# A minibinder against Mycobacteroides integrase

The target was an integrase from Mycobacteroides: MIDSARGGNLRVQEVVEIANHLPEGMRLPVLLIAYCQLRVGEVLALSREDIIDGAAGMTLCVRWRVVVDTSGTGFEPAKHPGAEIRLPEVLVEQVREHLVGCEPEPDTLLFLNPAGEPWSTVEFSRSFRAALSAAGVPVPPPLHRLRHVLLG

The starting binder was: MKLSKEEQSALIDGSMDFVYFVEPNGAEPFKPELREALELVRRYAPDSDDADEVKDFLIDLLR

Predicted starting complex, target first:
């Protein structure tokens, strides 16, 4: 299934299969990384107000990224702040359902860790590896590779 | 000296492979190599968001 070469690009179908082995709270972030080619820190910084659900479709407005430094986890502007990304139709209903469960405030983060706090990139990546290992997925890909999947 | 995009990707992937090797075996004996990896990533991929995860892991392991 997933080749141990690590140098090749994954197909999006392989990422969907990986996501099926993840806990509920980790699936949508991983799918957003693959389908929207978001950086890990960017998806973990998404808030309710970054989702624009319009008549022509749903759009992500990427403003922030999660960073780790010696002070802990924080937020910095994304590499291209305010970049708009059309959400593929396959994810629209999942995002809508997720937002129903979120607090209504515009600055509410979409994705929180099990403690109800913002994810760090290190914490999310470790949890990703641990969850796949526990599910018996051999040699899971590094999380940063999911952004470079082939969508065809 | 500037690395090509492919060379930067190889540096990132190699550094992450090293992180994955070090993590279950304990970081202490590998701290000089971890510092070197962090320096190389910072120097040769300073603006690459693709390297952010690797830098975060290297910093965490060096604590």
């Amino acid at each position: 299934m997933i080749d141990s070469a690590r140098g090749g690009n994954l197909r999006v179908q392989e990422v969907v299969e990986i996501a099926n082995h993840l806990p509920e709270g980790m699936r949508l972030p991983v799918l957003l990384i693959a389908y929207c080619q978001l950086r890990v820190g960017e998806v973990l910084a998404l808030s309710r107000e970054d989702i624009i659900d319009g008549a022509a479709g749903m759009t992500l407005c990427v403003r922030w990224r999660v960073v780790v430094d010696t002070s802990g986890t924080g937020f910095e502007p994304a590499k291209h702040p305010g970049a708009e990304i059309r959400l593929p139709e396959v994810l629209v209903e999942q995002v809508r359902e997720h937002l129903v469960g979120c607090e209504p405030e515009p600055d509410t983060l979409l994705f929180l860790n099990p403690a109800g706090e913002p994810w760090s990139t290190v914490e999310f990546s470790r949890s990703f590896r641990a969850a796949l290992s526990a599910a018996g997925v051999p040699v899971p890909p590094p999380l940063h590779r999911l952004r470079h999947v082939l969508l065809g | 000296m500037k690395l090509s995009k492919e060379e930067q990707s190889a540096l990132i992937d190699g550094s992450m492979d090293f992180v994955y090797f070090v993590e279950p075996n304990g970081a202490e004996p590998f701290k000089p190599e971890l510092r070197e990896a962090l320096e190389l990533v910072r120097r040769y991929a300073p603006d690459s968001d693709d390297a952010d995860e690797v830098k975060d892991f290297l910093i965490d392991l060096l604590r």

All structures and binding outcomes described here were computed; none was measured.

## The third helix and its surroundings

Round 1, Phe57→His + Ile59→Tyr, moved predicted binding upward. In the binder's third helix, Phe57 had rested against target Val122, Ser125 and Arg126; histidine kept the Val122 contact and hydrogen-bonded to Ser125. Ile59 had lacked a steady partner, whereas tyrosine lay along target Val68, Asp69 and Thr70. Either gain could have helped, and this variant became the parent for further mutations.

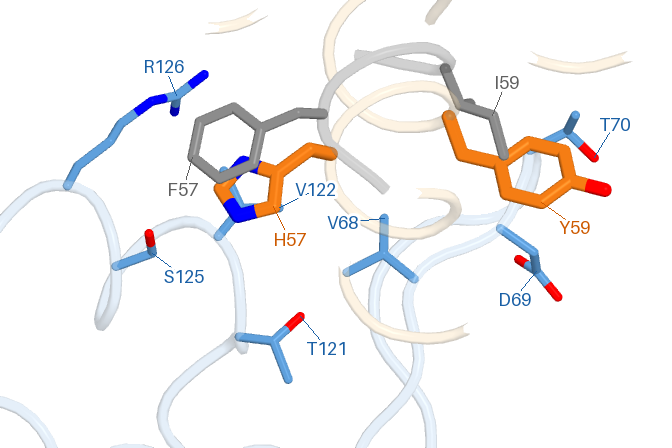
Phe57→His + Ile59→Tyr near target Val68, Val122 and Ser125, with old side chains gray, new ones orange and target residues blue. Only one of the repeated predictions is pictured each time, with dashes for its possible hydrogen bonds; some don't hold up in repeat predictions, and the text doesn't count them.

In round 2, Glu23→Leu + Tyr59→Met + Asp60→Leu was expected to weaken the complex, and the parent stood. No reliable pose emerged. Binder Glu23 and Asp60 had both formed salt bridges with target Arg126, a pairing leucine cannot make.

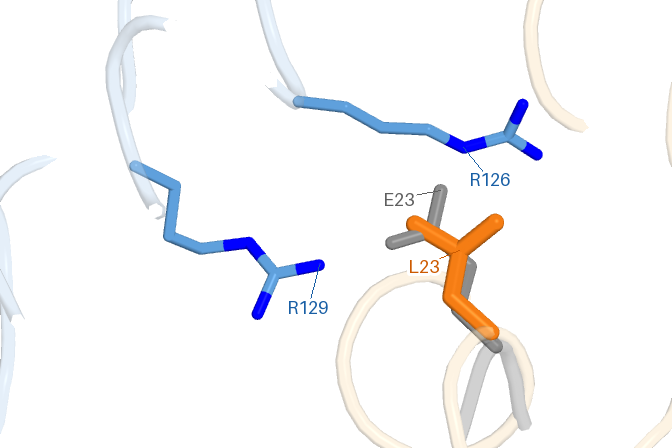
Glu23→Leu laid onto the parent's pose, near target Arg126 and Arg129.

Round 3 assessed Pro24→Ala + Ser48→Asn + Tyr59→Ile; the variant far outperformed the parent in prediction and replaced it. Neither Ala24 nor Asn48 steadily touched the target, and Ile59 retained only target Asp69. Binder Glu53 gained contacts with target Ser125 and Pro142, but others disappeared elsewhere, leaving the size of the improvement unexplained.

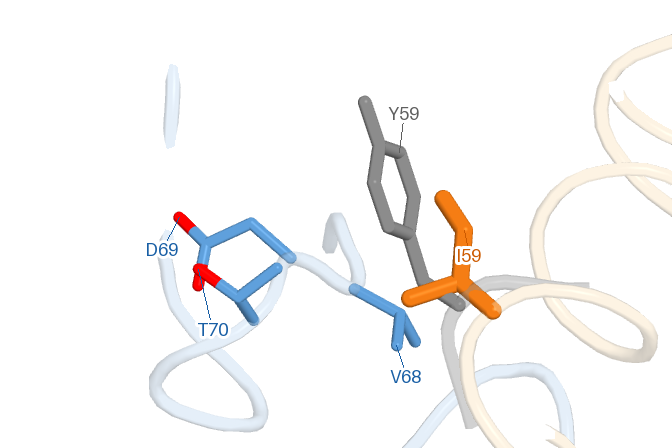
Tyr59→Ile beside target Val68, Asp69 and Thr70.

Predicted binding after round 4, His57→Thr + Ile59→Tyr, was far weaker. Threonine only grazed target Val122 and Arg126, probably being too short to preserve histidine's hydrogen bond to Ser125. Tyr59 found no steady partner this time. Neither mutation was kept.

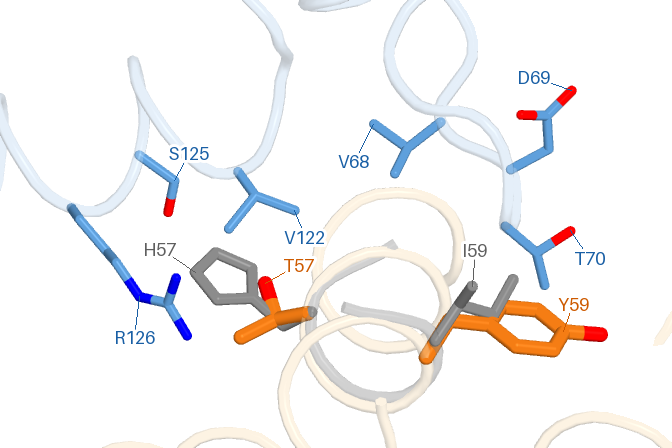
His57→Thr + Ile59→Tyr near target Asp69, Val122 and Ser125.

## The acidic face of the third helix

For round 5, Glu53→Ala + His57→Asn + Arg63→Leu, the predicted direction was steeply downward, and the variant could not be placed with confidence. Binder Glu53 had hydrogen-bonded to target Ser125, His144 and the backbone of Leu143 and His144. Alanine cannot make those side-chain bonds, though losing His57 may also have mattered. Binder Arg63 had made only glancing contact.

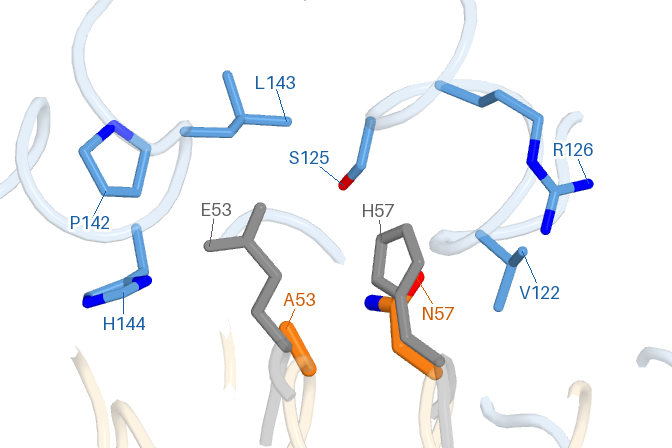
Glu53→Ala + His57→Asn near target Ser125, Leu143 and His144.

In round 6, Asp49→Asn + Asp50→Phe + Asp56→Glu was expected to weaken the complex greatly. The pose was uncertain, but lost charge was a plausible cause: binder Asp49 had paired with target Arg39 and Lys79, and binder Asp50 with target Arg147. The mutation at position 56 preserved its charge.

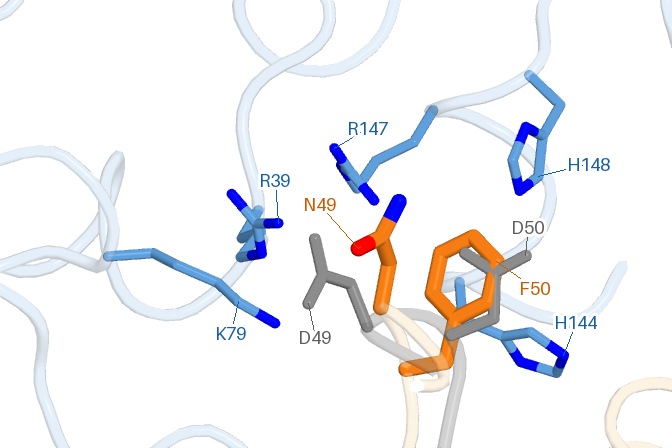
Asp49→Asn + Asp50→Phe near target Arg39, Lys79 and Arg147.

With Glu23→Pro + Asp52→Asn + Glu53→Asn, round 7 fell far short of the parent in prediction and gave no dependable pose. The mutations removed acidic partners of target Arg126 and Lys79 and shortened the side chain that had reached target His144. Proline may also have strained the binder's first helix.

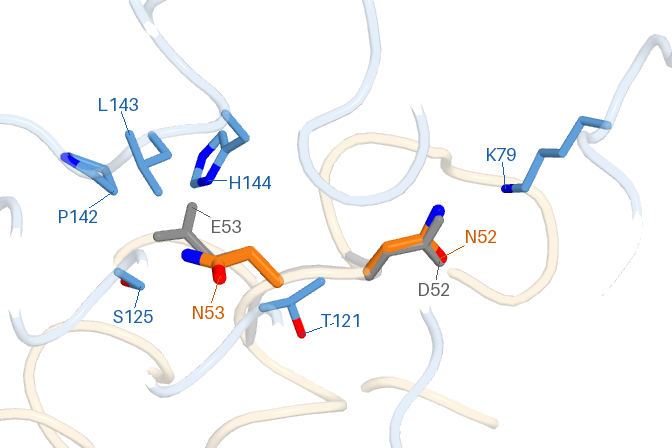
Asp52→Asn + Glu53→Asn laid onto the parent's pose, near target Lys79, Ser125 and His144.

Modelled binding after round 8, Asp49→Glu + Glu53→Leu + Asp56→Leu, was weaker. Glu49 kept the existing salt bridges and added target Arg147. Leu53 settled against target Thr121, Ser125 and Leu143 without glutamate's hydrogen bonds, while Leu56 lost the bond to Thr121. Nonpolar contact seemed a poor substitute here.

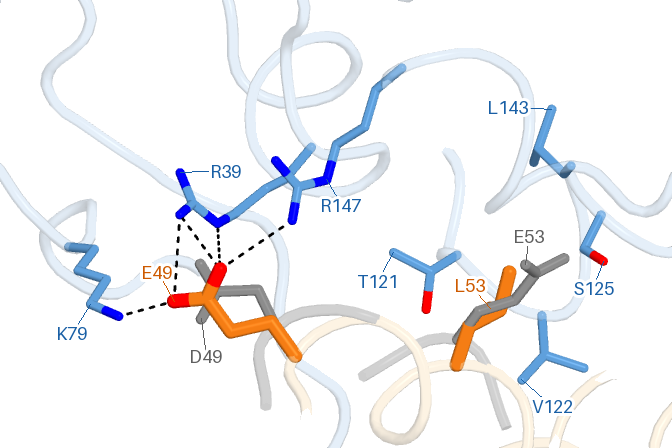
Asp49→Glu + Glu53→Leu near target Arg39, Ser125, Leu143 and Arg147.

Round 9, Glu23→Gln + Asp49→Glu + Ile59→Asn, moved predicted binding downward, so the round 3 design remained the parent. Gln23 touched target Arg126 without pairing charges, and Glu49 traded salt bridges with target Arg39 and Lys79 for one with Arg147. A new hydrogen bond from Asn59 to the backbone of target Val68 apparently did not compensate.

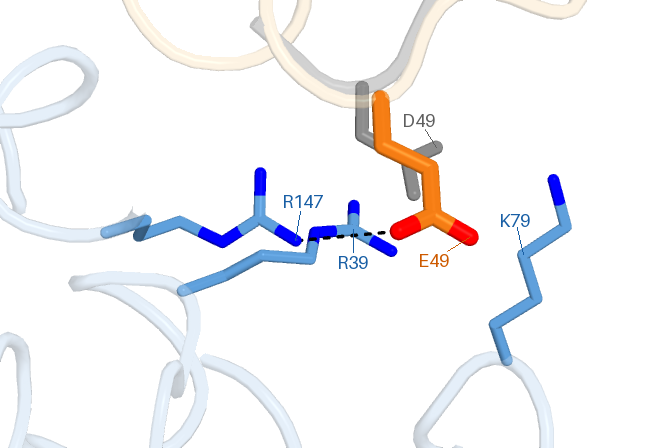
Asp49→Glu among target Arg39, Lys79 and Arg147.

## The target's Val68 strand and Pro142 loop

In round 10, Glu39→Arg + Asp56→Glu + Ile59→Tyr was expected to strengthen the complex, and all three were carried forward. Like aspartate, Glu56 touched target Val68 and hydrogen-bonded to Thr121, but the longer side chain also reached Val67 and bonded to the Val68 backbone. That reach plausibly helped, although Tyr59 also added contact with target Thr70. Binder position 39, in the second helix, had no steady target contact before or after.

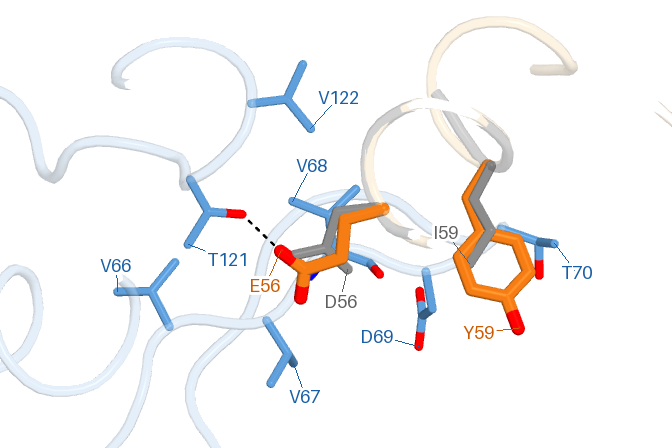
Asp56→Glu + Ile59→Tyr near target Val67, Val68, Thr70 and Thr121.

Round 11 assessed Met16→Leu + Val54→Pro + Tyr59→Ile, which outperformed the parent in prediction and succeeded it. In the binder's first helix, Met16 had only brushed target Pro142, whereas leucine sat against it, a suitable nonpolar pairing. Ile59 kept tyrosine's contacts with target Asp69 and Thr70. Pro54, like valine, had no steady target partner, and its contribution remained unclear.

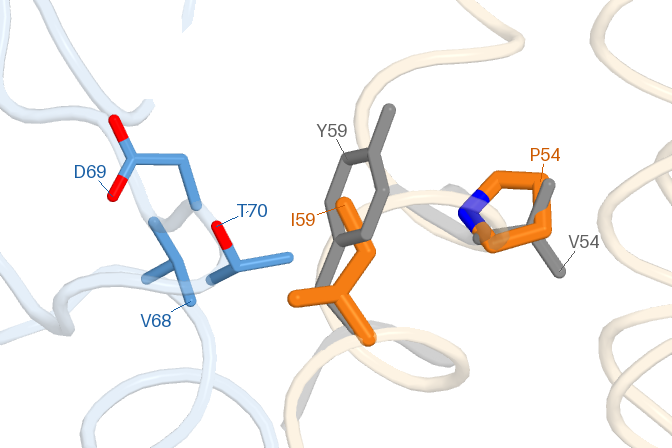
Val54→Pro + Tyr59→Ile with target Val68, Asp69 and Thr70.

Computed binding after round 12, Leu16→Gly + Ile59→Leu, was far weaker, and both were dropped. Glycine lost the contact with target Pro142 and may have loosened the first helix, where binder Tyr20 lost its hydrogen bond to target Arg129. Leu59 held target Asp69 but not Thr70.

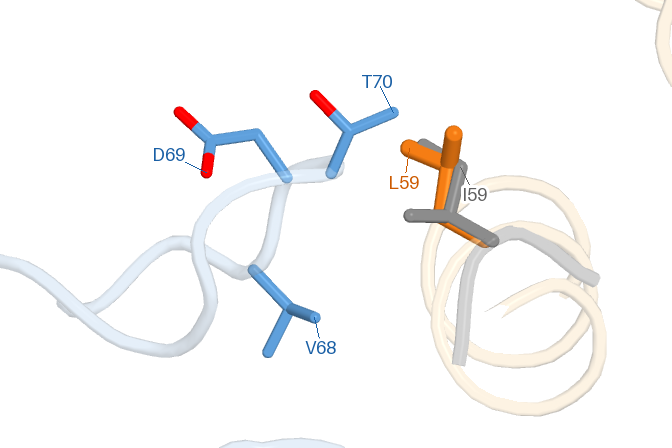
Ile59→Leu beside target Val68, Asp69 and Thr70.

Round 13, Leu16→Met + Asp17→Pro, moved predicted binding in no clear direction, and the parent stayed. Methionine maintained contact with target Pro142, while proline gave up a salt bridge with target Arg6. New contacts from binder Ile12 and Asp13 to target His144 may have offset the loss.

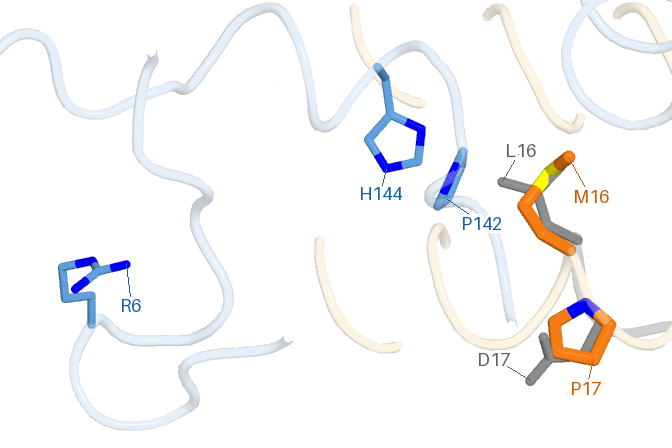
Leu16→Met + Asp17→Pro near target Arg6, Pro142 and His144.

In round 14, Leu16→Ile + Glu53→Asn + Glu56→Phe was expected to weaken the complex severely, and no trustworthy pose resulted. Both glutamates had hydrogen-bonded to the target's backbone. Asparagine was probably too short to stand in, and phenylalanine offered no polar group.

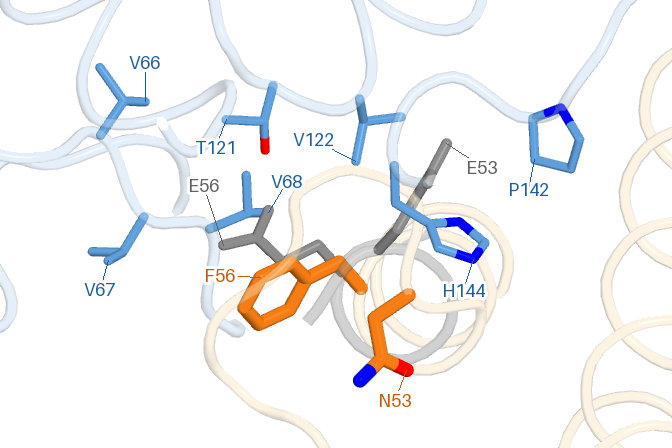
Glu53→Asn + Glu56→Phe near target Val68, Thr121 and His144.

With Asp49→Glu + Glu56→Asp, round 15 underperformed the parent in prediction. Glu49 kept target Arg39 but exchanged Lys79 for Arg147. Asp56 still bonded to target Thr121 but no longer reached Val67 or bonded to the Val68 backbone. With charge unchanged, side-chain length appeared to matter at one or both positions.

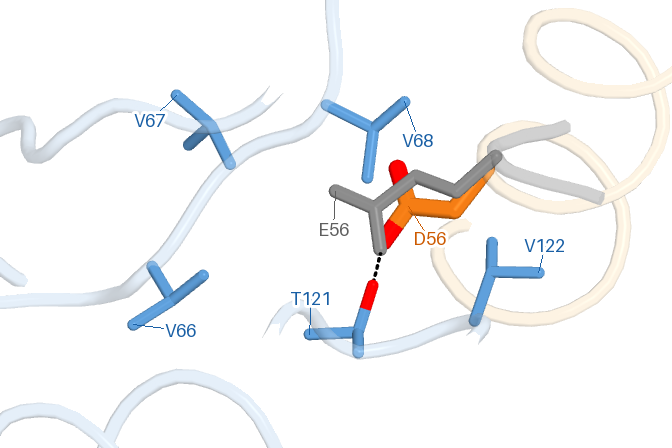
Glu56→Asp beside target Val67, Val68 and Thr121.

Predicted binding after round 16, Asp17→Pro + Lys31→Thr + Glu56→Asp, was far weaker, with no reliable pose. The variant removed the partner of target Arg6 and shortened the side chain facing target Val68; binder Lys31 had made no steady target contact. These contacts did not readily explain so large a fall.

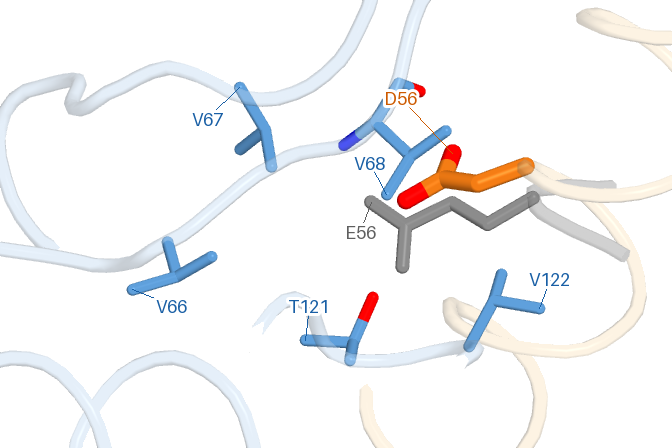
Glu56→Asp laid onto the parent's pose, near target Val67, Val68 and Thr121.

## The target helix bearing Arg147

Round 17, Leu16→Asn + Asp50→Asn + Ile59→Tyr, sent predicted binding sharply downward. Asn50 preserved the hydrogen bond to target His148 but lost the salt bridge with Arg147. Polar Asn16 only skimmed target Pro142 and His144, while Tyr59 kept isoleucine's partners. Lost charge and poorer packing could both have contributed.

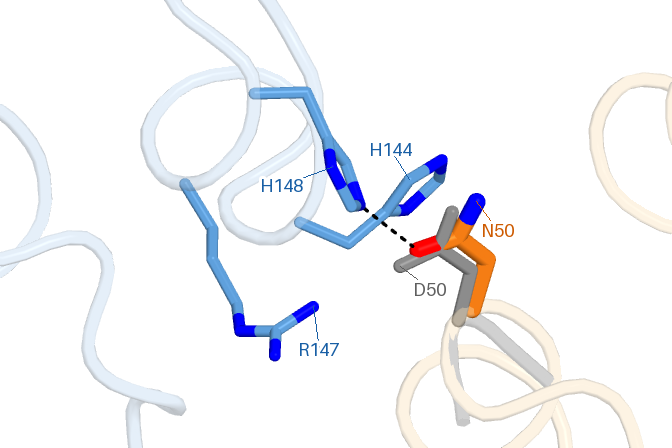
Asp50→Asn beside target His144, Arg147 and His148.

In round 18, Asp50→Leu + Arg63→Phe was expected to weaken the complex greatly. Leu50 touched target His144 but lost both Arg147 and His148. Phe63 leaned on target Thr70 where arginine had hydrogen-bonded to its backbone. As in round 17, binder Tyr20 also lost its bond to target Arg129.

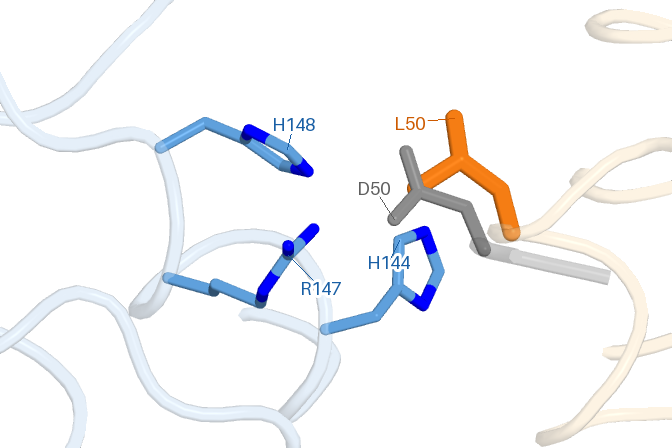
Asp50→Leu beside target His144, Arg147 and His148.

## The interface as a whole

The best design, from round 11, was predicted to bind far better than the start, with a confidently modelled interface. It carried Met16→Leu + Pro24→Ala + Glu39→Arg + Ser48→Asn + Val54→Pro + Asp56→Glu + Phe57→His.

Its sequence was: MKLSKEEQSALIDGSLDFVYFVEANGAEPFKPELREALRLVRRYAPDNDDADEPKEHLIDLLR

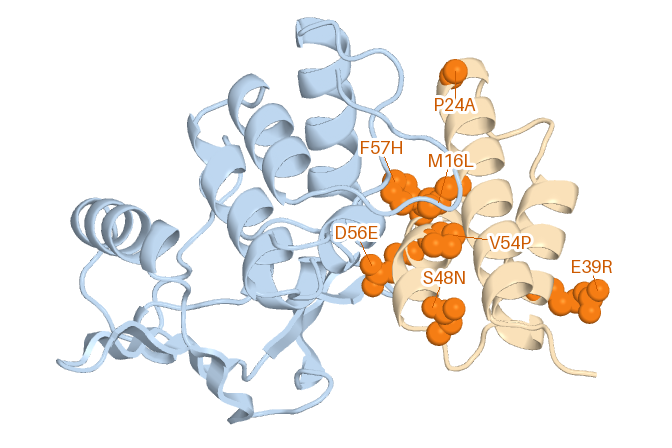
The final complex, with the target pale blue, the binder pale orange and side chains differing from the start as orange spheres.

The predictions favored an acidic third helix facing this basic target, although mutations always came in groups and no single effect was isolated. The preferred binder had Asp49 for target Arg39 and Lys79, Asp50 for target Arg147 and His148, and the longer Glu53 and Glu56 to reach the target backbone at Leu143–His144 and Val68, respectively. Binder His57 combined packing on target Val122 with a hydrogen bond to Ser125, while binder Glu23 and Asp60 paired with target Arg126. On the first helix, leucine or methionine at position 16 suited target Pro142, and binder Tyr20 engaged target Arg129. Binder position 59 accepted isoleucine or tyrosine, depending on the accompanying mutations.

The predictions disfavored variants that neutralized those acids, especially Asp50 or Glu53, as well as those that lengthened Asp49, shortened Glu56 or His57, or placed glycine or asparagine at position 16.